# Redesigning a minibinder for a molybdenum cofactor carrier

## The starting design and how it sits

The target was the molybdenum cofactor carrier from Polarella glacialis, a protein that holds the molybdenum cofactor; the sequence used may be a single domain of it. The binder was a minibinder of 85 residues. Every structure and every effect on binding described here was computed, not measured, and would need experiments to confirm it.

Target sequence: MAATASTYVVKVVSGGQTGADRAGLDAALQLGMPCGGWCPAGRKANDGPLDARYPLQETPSAGYAERNEWNVRDSDGTVLLVWEQLMPGGGTALTEKFAKQLGRPCLVLDVAVVEDRAQAAVTLAEWCKAQSVRVLNVAGPSEDPKSPVYAPSLQVLLAALSGTA

Starting binder sequence: RRRERLEYYRELLEFFYEAIVEGLPPDVTGEFEGPGGRRRFVLRELPREDLDELANVDDVEPDDDVPDDASPEEVLRRILRRRRR

Here is the predicted structure of the unmutated complex.
């Protein structure tokens, strides 16, 4: 079975932040899939200005809200890769609010439990097909020792986007 | 005392997020009951760029030494100083 035959997504966008965002870009690069998206003016991220290898465009604002909204707007659907739960406040929840307001599909996936990651990848791949998501926006919390989302998010995204969920 | 402060911050955050998502006009007035009493403010008193920075805050924990009478602008700025980058 060819894994690539079941993949519907053709491009990943994200805001470039550490954690879930960065996992989206790195998954795409590893799979040879186009990636992009909007980052704040100055290419801001928690670990410094984004490396030039990430082909993101800068929003006019240096704030994070505009680029979050524009990545939702300029994608077909948004996946929020979270640690245990979507916190009711914070920037990841704000992205969900933008998706709801803009009428874009939004999926929340917990990546904290190792045993659930294979199913999370299947769920993501099937959701993208069901919602006709060709350009996938990847969002979620930034990397933190209390919510170390980068590696689990990368694992789930690689499985889902290669068609080997 | 701590519960009153947390409730005040939570109500302010909900208003900040609503202002961001709905693009509320700058003359909208917010009214909140904080530990120092009732407080009114006009949205334009909050710098728009600071509101937009809330989108990068994953965990909202204002400084424990925030005064009970802190303005909404002061609460916002203190949250942004503590955010992880």
């Amino acid at each position: 079975m060819a894994a690539t035959a079941s993949t519907y997504v053709v491009k990943v966008v994200s805001g470039g932040q550490t954690g879930a965002d960065r996992a989206g870009l790195d998954a795409a690069l590893q799979l040879g899939m186009p990636c992009g998206g909007w980052c704040p003016a100055g290419r801001k991220a928690n670990d410094g200005p984004l490396d030039a290898r990430y082909p993101l465009q800068e929003t006019p604002s240096a704030g994070y809200a505009e680029r979050n909204e524009w990545n939702v707007r300029d994608s077909d659907g948004t996946v929020l890769l979270v640690w245990e739960q979507l916190m009711p406040g914070g920037g990841t929840a704000l992205t969900e609010k933008f998706a709801k307001q803009l009428g874009r599909p939004c999926l929340v996936l917990d990546v904290a439990v190792v045993e659930d990651r294979a199913q999370a990848a299947v769920t993501l791949a099937e959701w993208c097909k069901a919602q006709s998501v060709r350009v996938l926006n990847v969002a979620g919390p930034s990397e933190d020792p209390k919510s170390p989302v980068y590696a689990p998010s990368l694992q789930v995204l690689l499985a889902a986007l290669s068609g080997t969920a | 005392r701590r519960r009153e402060r947390l409730e005040y911050y939570r109500e302010l955050l909900e208003f900040f997020y609503e202002a961001i998502v709905e693009g509320l006009p700058p003359d909208v007035t917010g009214e909140f009951e904080g530990p120092g009493g009732r407080r009114r403010f006009v949205l334009r008193e909050l710098p728009r760029e600071d509101l937009d920075e809330l989108a990068n805050v994953d965990d909202v924990e204002p400084d424990d030494d925030v005064p009970d009478d802190a303005s909404p602008e002061e609460v916002l700025r203190r949250i942004l100083r503590r955010r992880r980058r």

In the starting model, two binder helices and the loop after the second one met the target. On helix 1, Tyr17 lay against the target's Gly89 and Leu94 and hydrogen-bonded to the backbone of Gly90. Ile20 also touched Leu94, while Val21 rested against Lys97, Phe98 and Gln101, with its own backbone hydrogen-bonded to Gln101.

On helix 2, Glu53 formed a salt bridge with the target's Lys44 and lay against Tyr64. Ala55 sat on Tyr64 and Ala65, its backbone hydrogen-bonded to Asn68, and Asn56 hydrogen-bonded to Gln17 and Asn46. In the loop, Val57 paired backbone to backbone with Gly91. Asp58 touched Pro141 and hydrogen-bonded to Ser142, both to its side chain and to its backbone. This design was the first lead.

## The Asp58 loop and the outer part of helix 1

The first variant changed the loop residue Asp58. Relative to the current lead, Asp58Met was predicted to make a much poorer binder of the target. The aspartate had held the target's Ser142 by hydrogen bonds and rested on Pro141. With methionine the modelled pose was too uncertain for new contacts to be read. A likely reason is that a nonpolar side chain could not replace the charged, hydrogen-bonding one. Asp58 was kept.

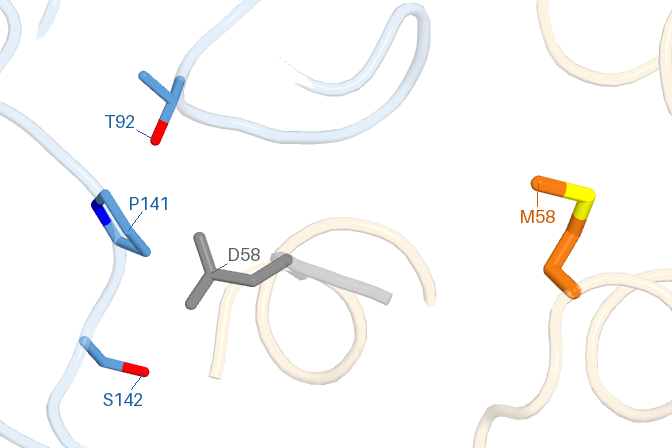
Asp58Met laid onto the earlier design's pose, with the old side chain in gray, the new one in orange and the target's Thr92, Pro141 and Ser142 in blue. The close-ups each come from a single predicted structure, whose polar contacts are dashed; a bond that most other predictions lack is treated as absent in the text.

Next came Tyr17 on helix 1, which faced the target's glycine-rich loop. In terms of binding the target, Tyr17Thr presumably made the binder superior to the current lead. Threonine kept the hydrogen bond to the backbone of Gly90 and the contact with Leu94, and it added one with Lys97. Nearby, binder Leu13 now reached Gly89 and Gly90, and Arg10 reached Met87. In exchange, Val21 lost its contact with Gln101, and the backbone of Ala55 lost its hydrogen bond to Asn68. The smaller side chain perhaps let its neighbors settle closer while still offering a polar group. Tyr17Thr was carried forward into the new lead.

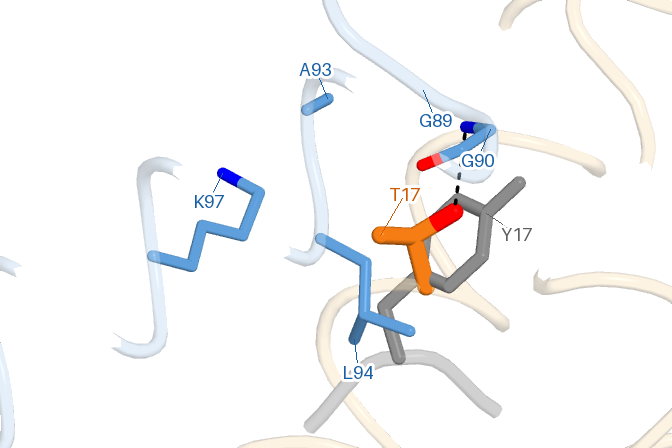
Tyr17Thr in close-up, with the target's Gly89, Gly90, Ala93, Leu94 and Lys97.

Arg10, earlier on helix 1, touched the target's Met87. It was Arg10Tyr that was evaluated, and the resulting binder was predicted to be a looser binder of the target than the current lead. Tyrosine touched both Met87 and Pro88, so the local contact grew. Elsewhere, Asp58 gave up its hydrogen bond to the side chain of Ser142 and gained hydrogen bonds to Thr92, while Asp59 left Met87. These contacts do not clearly explain the loss. Arg10 stayed.

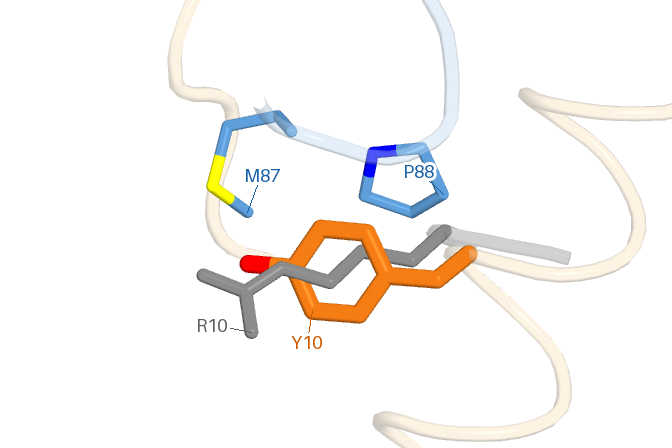
Arg10Tyr in close-up, with the target's Met87 and Pro88.

Position 58 was then tried with a small polar residue. The Asp58Thr variant showed far poorer predicted binding. Threonine still rested on the target's Pro141 and Ser142, but none of the aspartate's hydrogen bonds to Ser142 remained. A new backbone pairing between binder Leu54 and the target's Gly91 did not make up for that. Methionine and threonine share the loss of the negative charge and of those hydrogen bonds, which probably matters more here than surface contact. The aspartate remained in the lead.

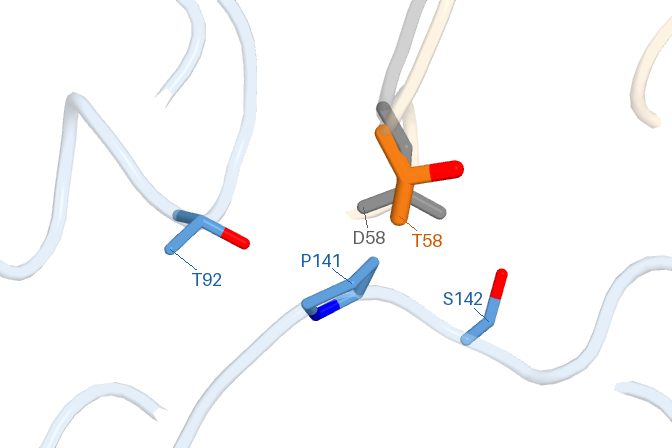
Asp58Thr in close-up, with the target's Thr92, Pro141 and Ser142.

Leu13 on helix 1 had come to rest on the target's Gly89 and Gly90. Relative to the current lead, Leu13Gln was predicted to make a poorer binder of the target. Glutamine touched the same two glycines, so the direct contacts were unchanged in kind. Asp58, however, swapped its hydrogen bonds to Ser142 for ones to Thr92, and Asp59 lost Met87. One plausible reason is that a polar side chain gains less than a greasy one from lying against a surface that offers it no hydrogen bond. Leu13 was retained.

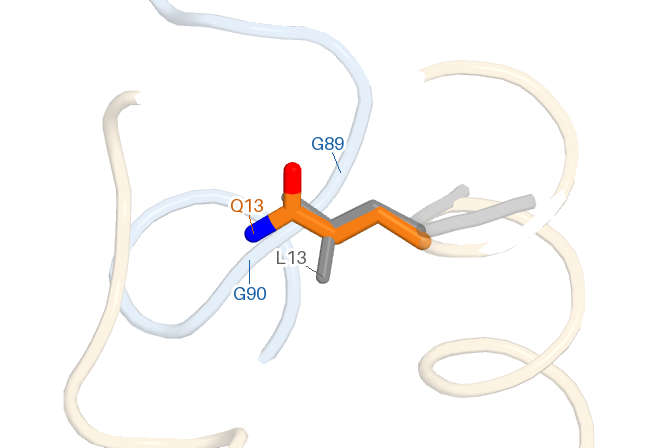
Leu13Gln in close-up, with the target's Gly89 and Gly90.

## The middle of helix 1 and the end of helix 2

Val21 lay against the target's Lys97 and Phe98, with its backbone hydrogen-bonded to Gln101. In terms of binding the target, Val21Ala presumably made the binder superior to the current lead. Alanine kept the contact with Lys97 and the backbone hydrogen bond, but it no longer reached Phe98, and Arg10 lost Met87. The contact list therefore shrank as the prediction improved. A smaller side chain may simply fit better here, though the contacts do not show it. Val21Ala joined Tyr17Thr in the lead.

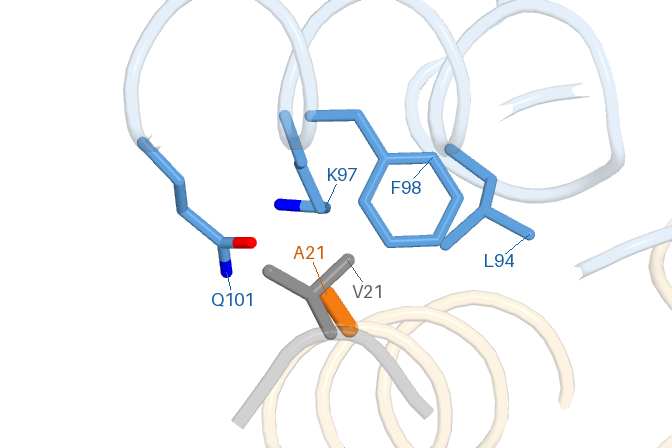
Val21Ala in close-up, with the target's Leu94, Lys97, Phe98 and Gln101.

Leu54, near the end of helix 2, only grazed the target's Gly90 and Gly91. It was Leu54Met that was evaluated, and the resulting binder was predicted to be looser than the current lead. Methionine grazed the same two glycines, and Arg10 regained Met87. Nothing in these contacts accounts for the decline. Leu54 was kept.

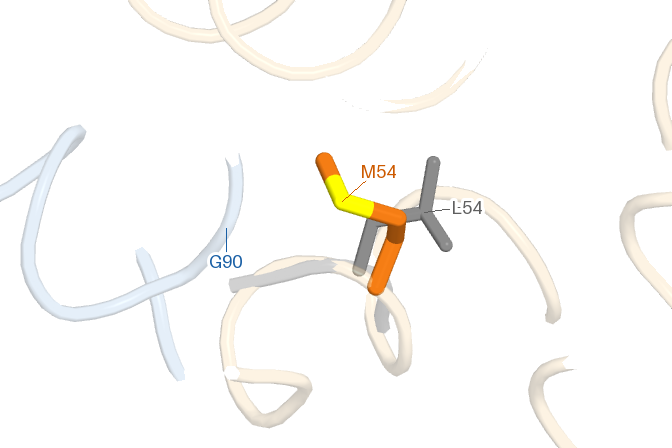
Leu54Met in close-up, with the target's Gly90.

Glu14, on helix 1, rested on the target's Pro88. The Glu14Gly variant showed poorer predicted binding. Glycine has no side chain, so what remained was a slight brush with Pro88 and Gly89, although Arg10 again touched Met87. The mutation removed both bulk and a negative charge, and either loss could have contributed. Glu14 stayed in place.

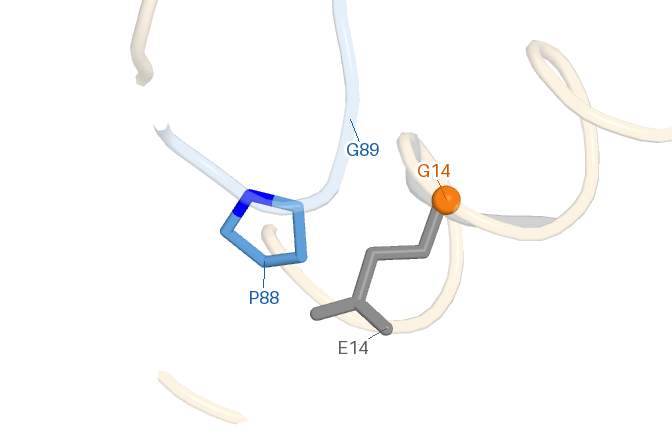
Glu14Gly in close-up, with the target's Pro88 and Gly89.

## The Asp59 loop and its surroundings

Asp59 follows Asp58 in the loop and touched the target's Met87. Relative to the current lead, Asp59His was predicted to make a better binder of the target. Histidine left Met87, lay against Asp144 and hydrogen-bonded to Ser147. Replacing an acid with a side chain that carries no negative charge, and can even be positive, probably suits a spot beside the target's acidic Asp144. The lead now carried Tyr17Thr, Val21Ala and Asp59His.

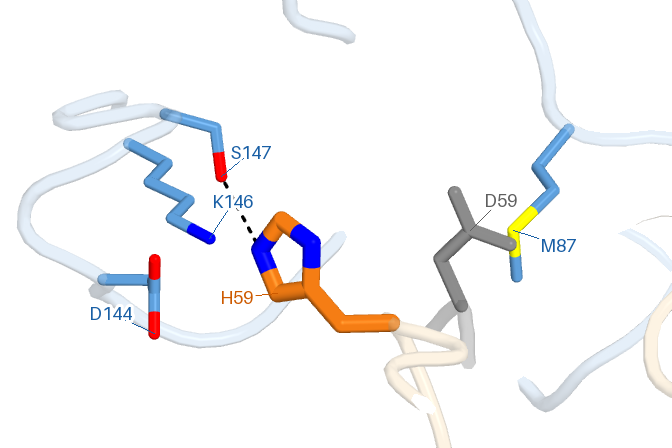
Asp59His in close-up, with the target's Met87, Asp144, Lys146 and Ser147.

Position 10 was tried again in this changed setting, where Arg10 had no lasting contact with the target. In terms of binding the target, Arg10Tyr presumably made the binder inferior to the current lead. As before, tyrosine lay against Met87 and Pro88. This time the accompanying loss was on helix 2, where Glu53 came away from Tyr64. The added contacts again failed to bring a predicted gain, and the contacts give no firm reason. Arg10 was kept.

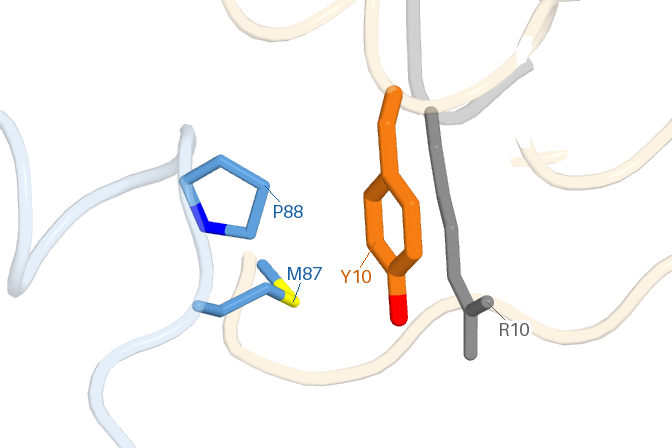
Arg10Tyr in close-up, tried a second time, with the target's Met87 and Pro88.

Ile20 rested on the target's Leu94 from the middle of helix 1. It was Ile20Tyr that was evaluated, and the resulting binder was predicted to be looser than the current lead. Tyrosine kept Leu94 and added Ala65, while elsewhere Leu54 paired with the backbone of Gly91 and Val60 reached Met87. More contacts did not mean better predicted binding. Perhaps the larger, partly polar ring suits this greasy spot less well than the compact isoleucine. Ile20 remained.

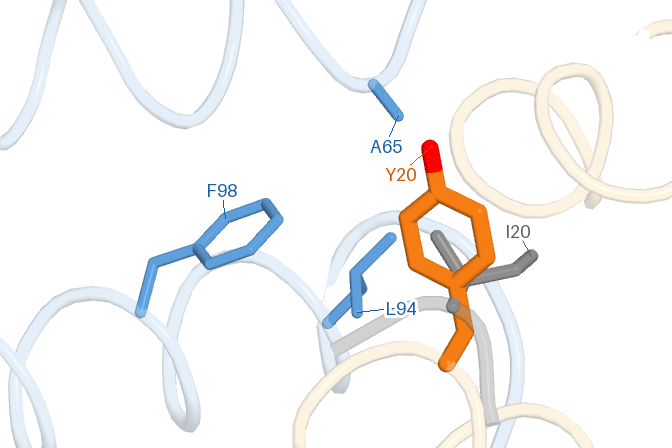
Ile20Tyr in close-up, with the target's Ala65, Leu94 and Phe98.

Pro26 sits in the loop after helix 1, away from the target. The Pro26Gly variant showed poorer predicted binding. Neither residue held any lasting contact with the target, and no other contact was seen to change, so the interface offers no explanation. Pro26 was retained.

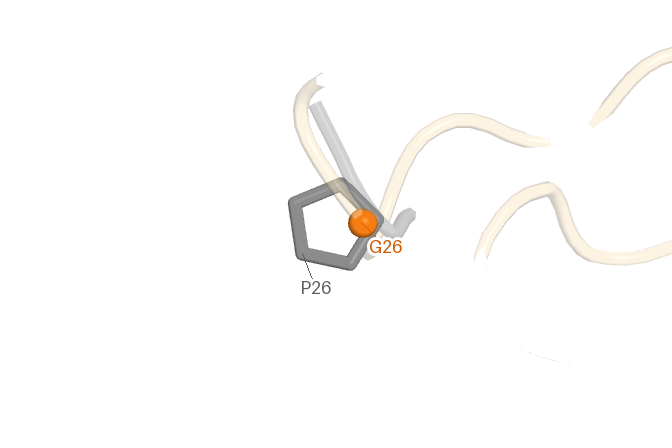
Pro26Gly in close-up, with no target residue close enough to be drawn.

Further along the loop after helix 2, Glu61 formed a salt bridge with the target's Lys146. Relative to the current lead, Glu61Lys was predicted to make a much poorer binder of the target. The new lysine held no lasting contact. The likely reason is charge, since an attractive pair had been replaced by two positive side chains that repel. Glu61 stayed.

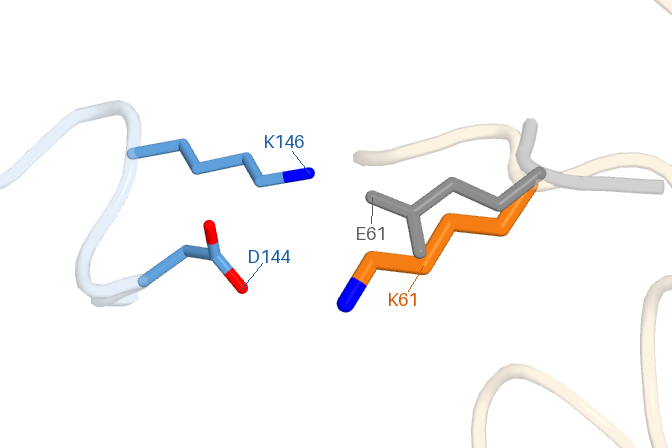
Glu61Lys in close-up, with the target's Asp144 and Lys146.

## Helix 1 at Glu14, helix 2 at Ala55 and the neighboring loop

Glu14 was next changed to its uncharged near-twin. In terms of binding the target, Glu14Gln presumably made the binder far inferior to the current lead. Glutamine still rested on the target's Pro88, and there were even new contacts elsewhere: Asp52 with Gly63, Asp58 with Ser142 and Val60 with Met87. Glutamine and glycine both remove the negative charge, so that charge may be what counts, although no charged partner was seen at this position. Nor do the contacts show why glutamine fared worse than glycine had. The glutamate was kept.

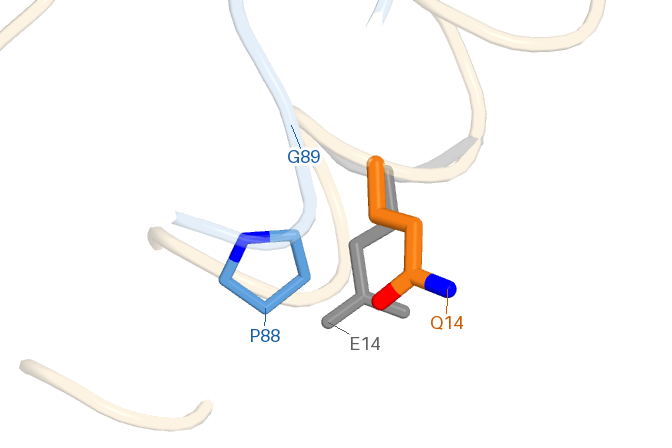
Glu14Gln in close-up, with the target's Pro88 and Gly89.

Ala55, on helix 2, lay against the target's Tyr64 and Ala65. It was Ala55Gly that was evaluated, and the resulting binder was predicted to be looser than the current lead. Glycine lost both contacts, and Asp58 lost its hydrogen bond to Thr92. Several backbone hydrogen bonds appeared instead: from position 55 to Asn68, from Asp52 to Tyr64 and Ala65, and from Leu54 to Gly91. The missing methyl group, small as it is, probably cost useful nonpolar contact. Ala55 remained.

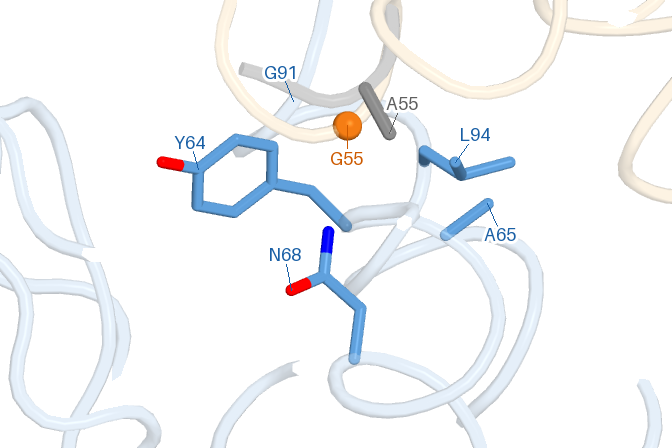
Ala55Gly in close-up, with the target's Tyr64, Ala65, Asn68, Gly91 and Leu94.

Val57 met the target through its backbone, paired with that of Gly91. The Val57Ile variant showed far poorer predicted binding. The backbone pairing survived, but neighboring Asp58 lost its hydrogen bond to the side chain of Ser142. The slightly larger side chain may have disturbed that neighbor, though this one change hardly seems enough for so large a drop. Val57 was kept.

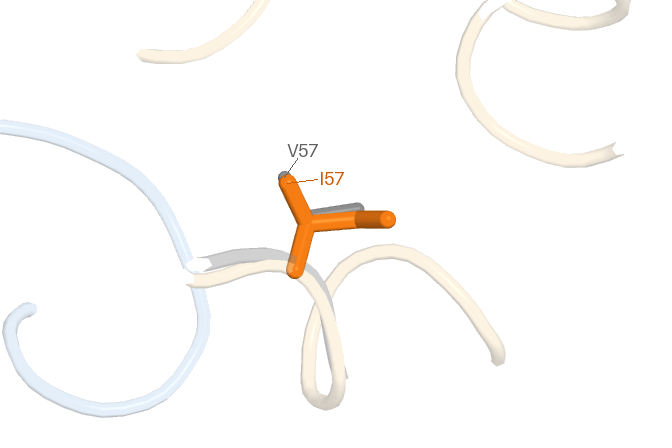
Val57Ile in close-up, with no target residue close enough to be drawn.

## The C-terminal tail and Glu18

Arg82 lies in the tail of the binder, with no lasting contact with the target. Relative to the current lead, Arg82Asn was predicted to make a poorer binder of the target. Asparagine made no lasting contact either, and the only difference seen was Val60 touching Met87. The contacts leave this result unexplained. Arg82 stayed.

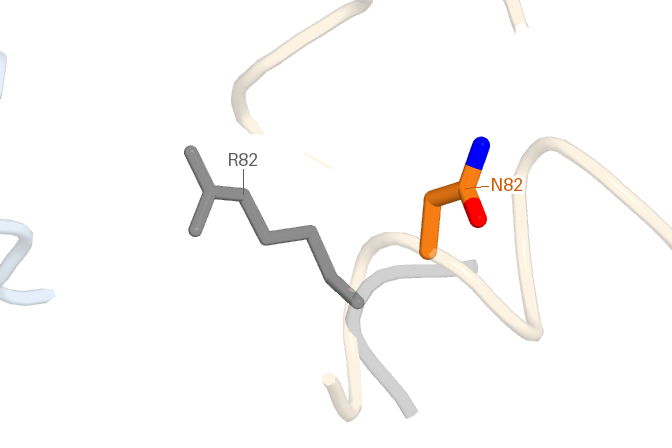
Arg82Asn in close-up, with the old binder laid onto the new pose and no target residue close enough to be drawn.

Glu18, on helix 1, formed a salt bridge with the target's Lys97. In terms of binding the target, Glu18Lys presumably made the binder inferior to the current lead. Lysine only brushed against Lys97, and Val60 again gained Met87. Two like charges now faced each other where opposite ones had attracted, which probably explains the decline. Glu18 was retained.

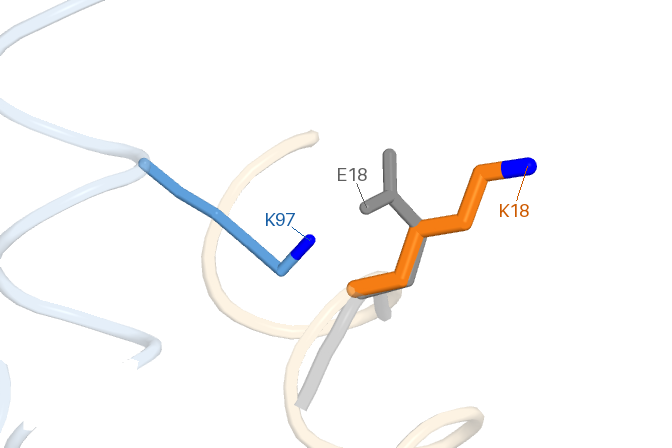
Glu18Lys in close-up, with the target's Lys97.

## The final design

The best design overall was the lead carrying Tyr17Thr + Val21Ala + Asp59His. It was predicted to bind far better than the starting design, and its modelled interface was a confident one.

Final binder sequence: RRRERLEYYRELLEFFTEAIAEGLPPDVTGEFEGPGGRRRFVLRELPREDLDELANVDHVEPDDDVPDDASPEEVLRRILRRRRR

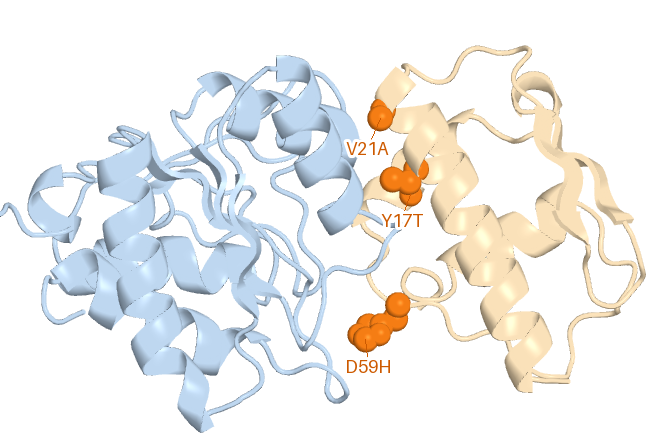
The whole final complex, with the target in pale blue, the binder in pale orange and the side chains that differ from the start as orange spheres.

## What this target wants from a binder

The predictions favored acids opposite the target's lysines. Glu18 paired with Lys97, Glu61 with Lys146 and Glu53 with Lys44. Reversing the charge at 18 or 61 was predicted to weaken binding, most severely at 61; position 53 was never varied. Glu14 also seemed best left acidic, though the contacts do not say why.

At position 58 the predictions favored aspartate, which hydrogen-bonds to Ser142 and Thr92. Neither a nonpolar side chain nor a small uncharged polar one was an adequate substitute. Acid was not wanted everywhere in this loop, however: next door, at 59, histidine was preferred beside Asp144 and Ser147.

Along helix 1, the predictions favored modest side chains where the helix meets the target. Threonine did better than tyrosine at 17, keeping a hydrogen bond to the backbone of Gly90, and alanine did better than valine at 21. Leucine at 13 and isoleucine at 20 were preferred to the more polar or bulkier residues tried. On helix 2, alanine at 55 was worth keeping for its contact with Tyr64 and Ala65, and the neighboring Val57 did not tolerate even a slightly larger side chain.

What to avoid, on these predictions, is placing lysine opposite lysine, giving up the Asp58 hydrogen bonds, or adding bulk merely to collect contacts. Tyrosine at 10 and at 20 touched more of the target yet was predicted to bind less well. Changes at 26, 54 and 82 were also unfavorable without a visible cause, a reminder that a contact list does not capture everything that shapes a prediction.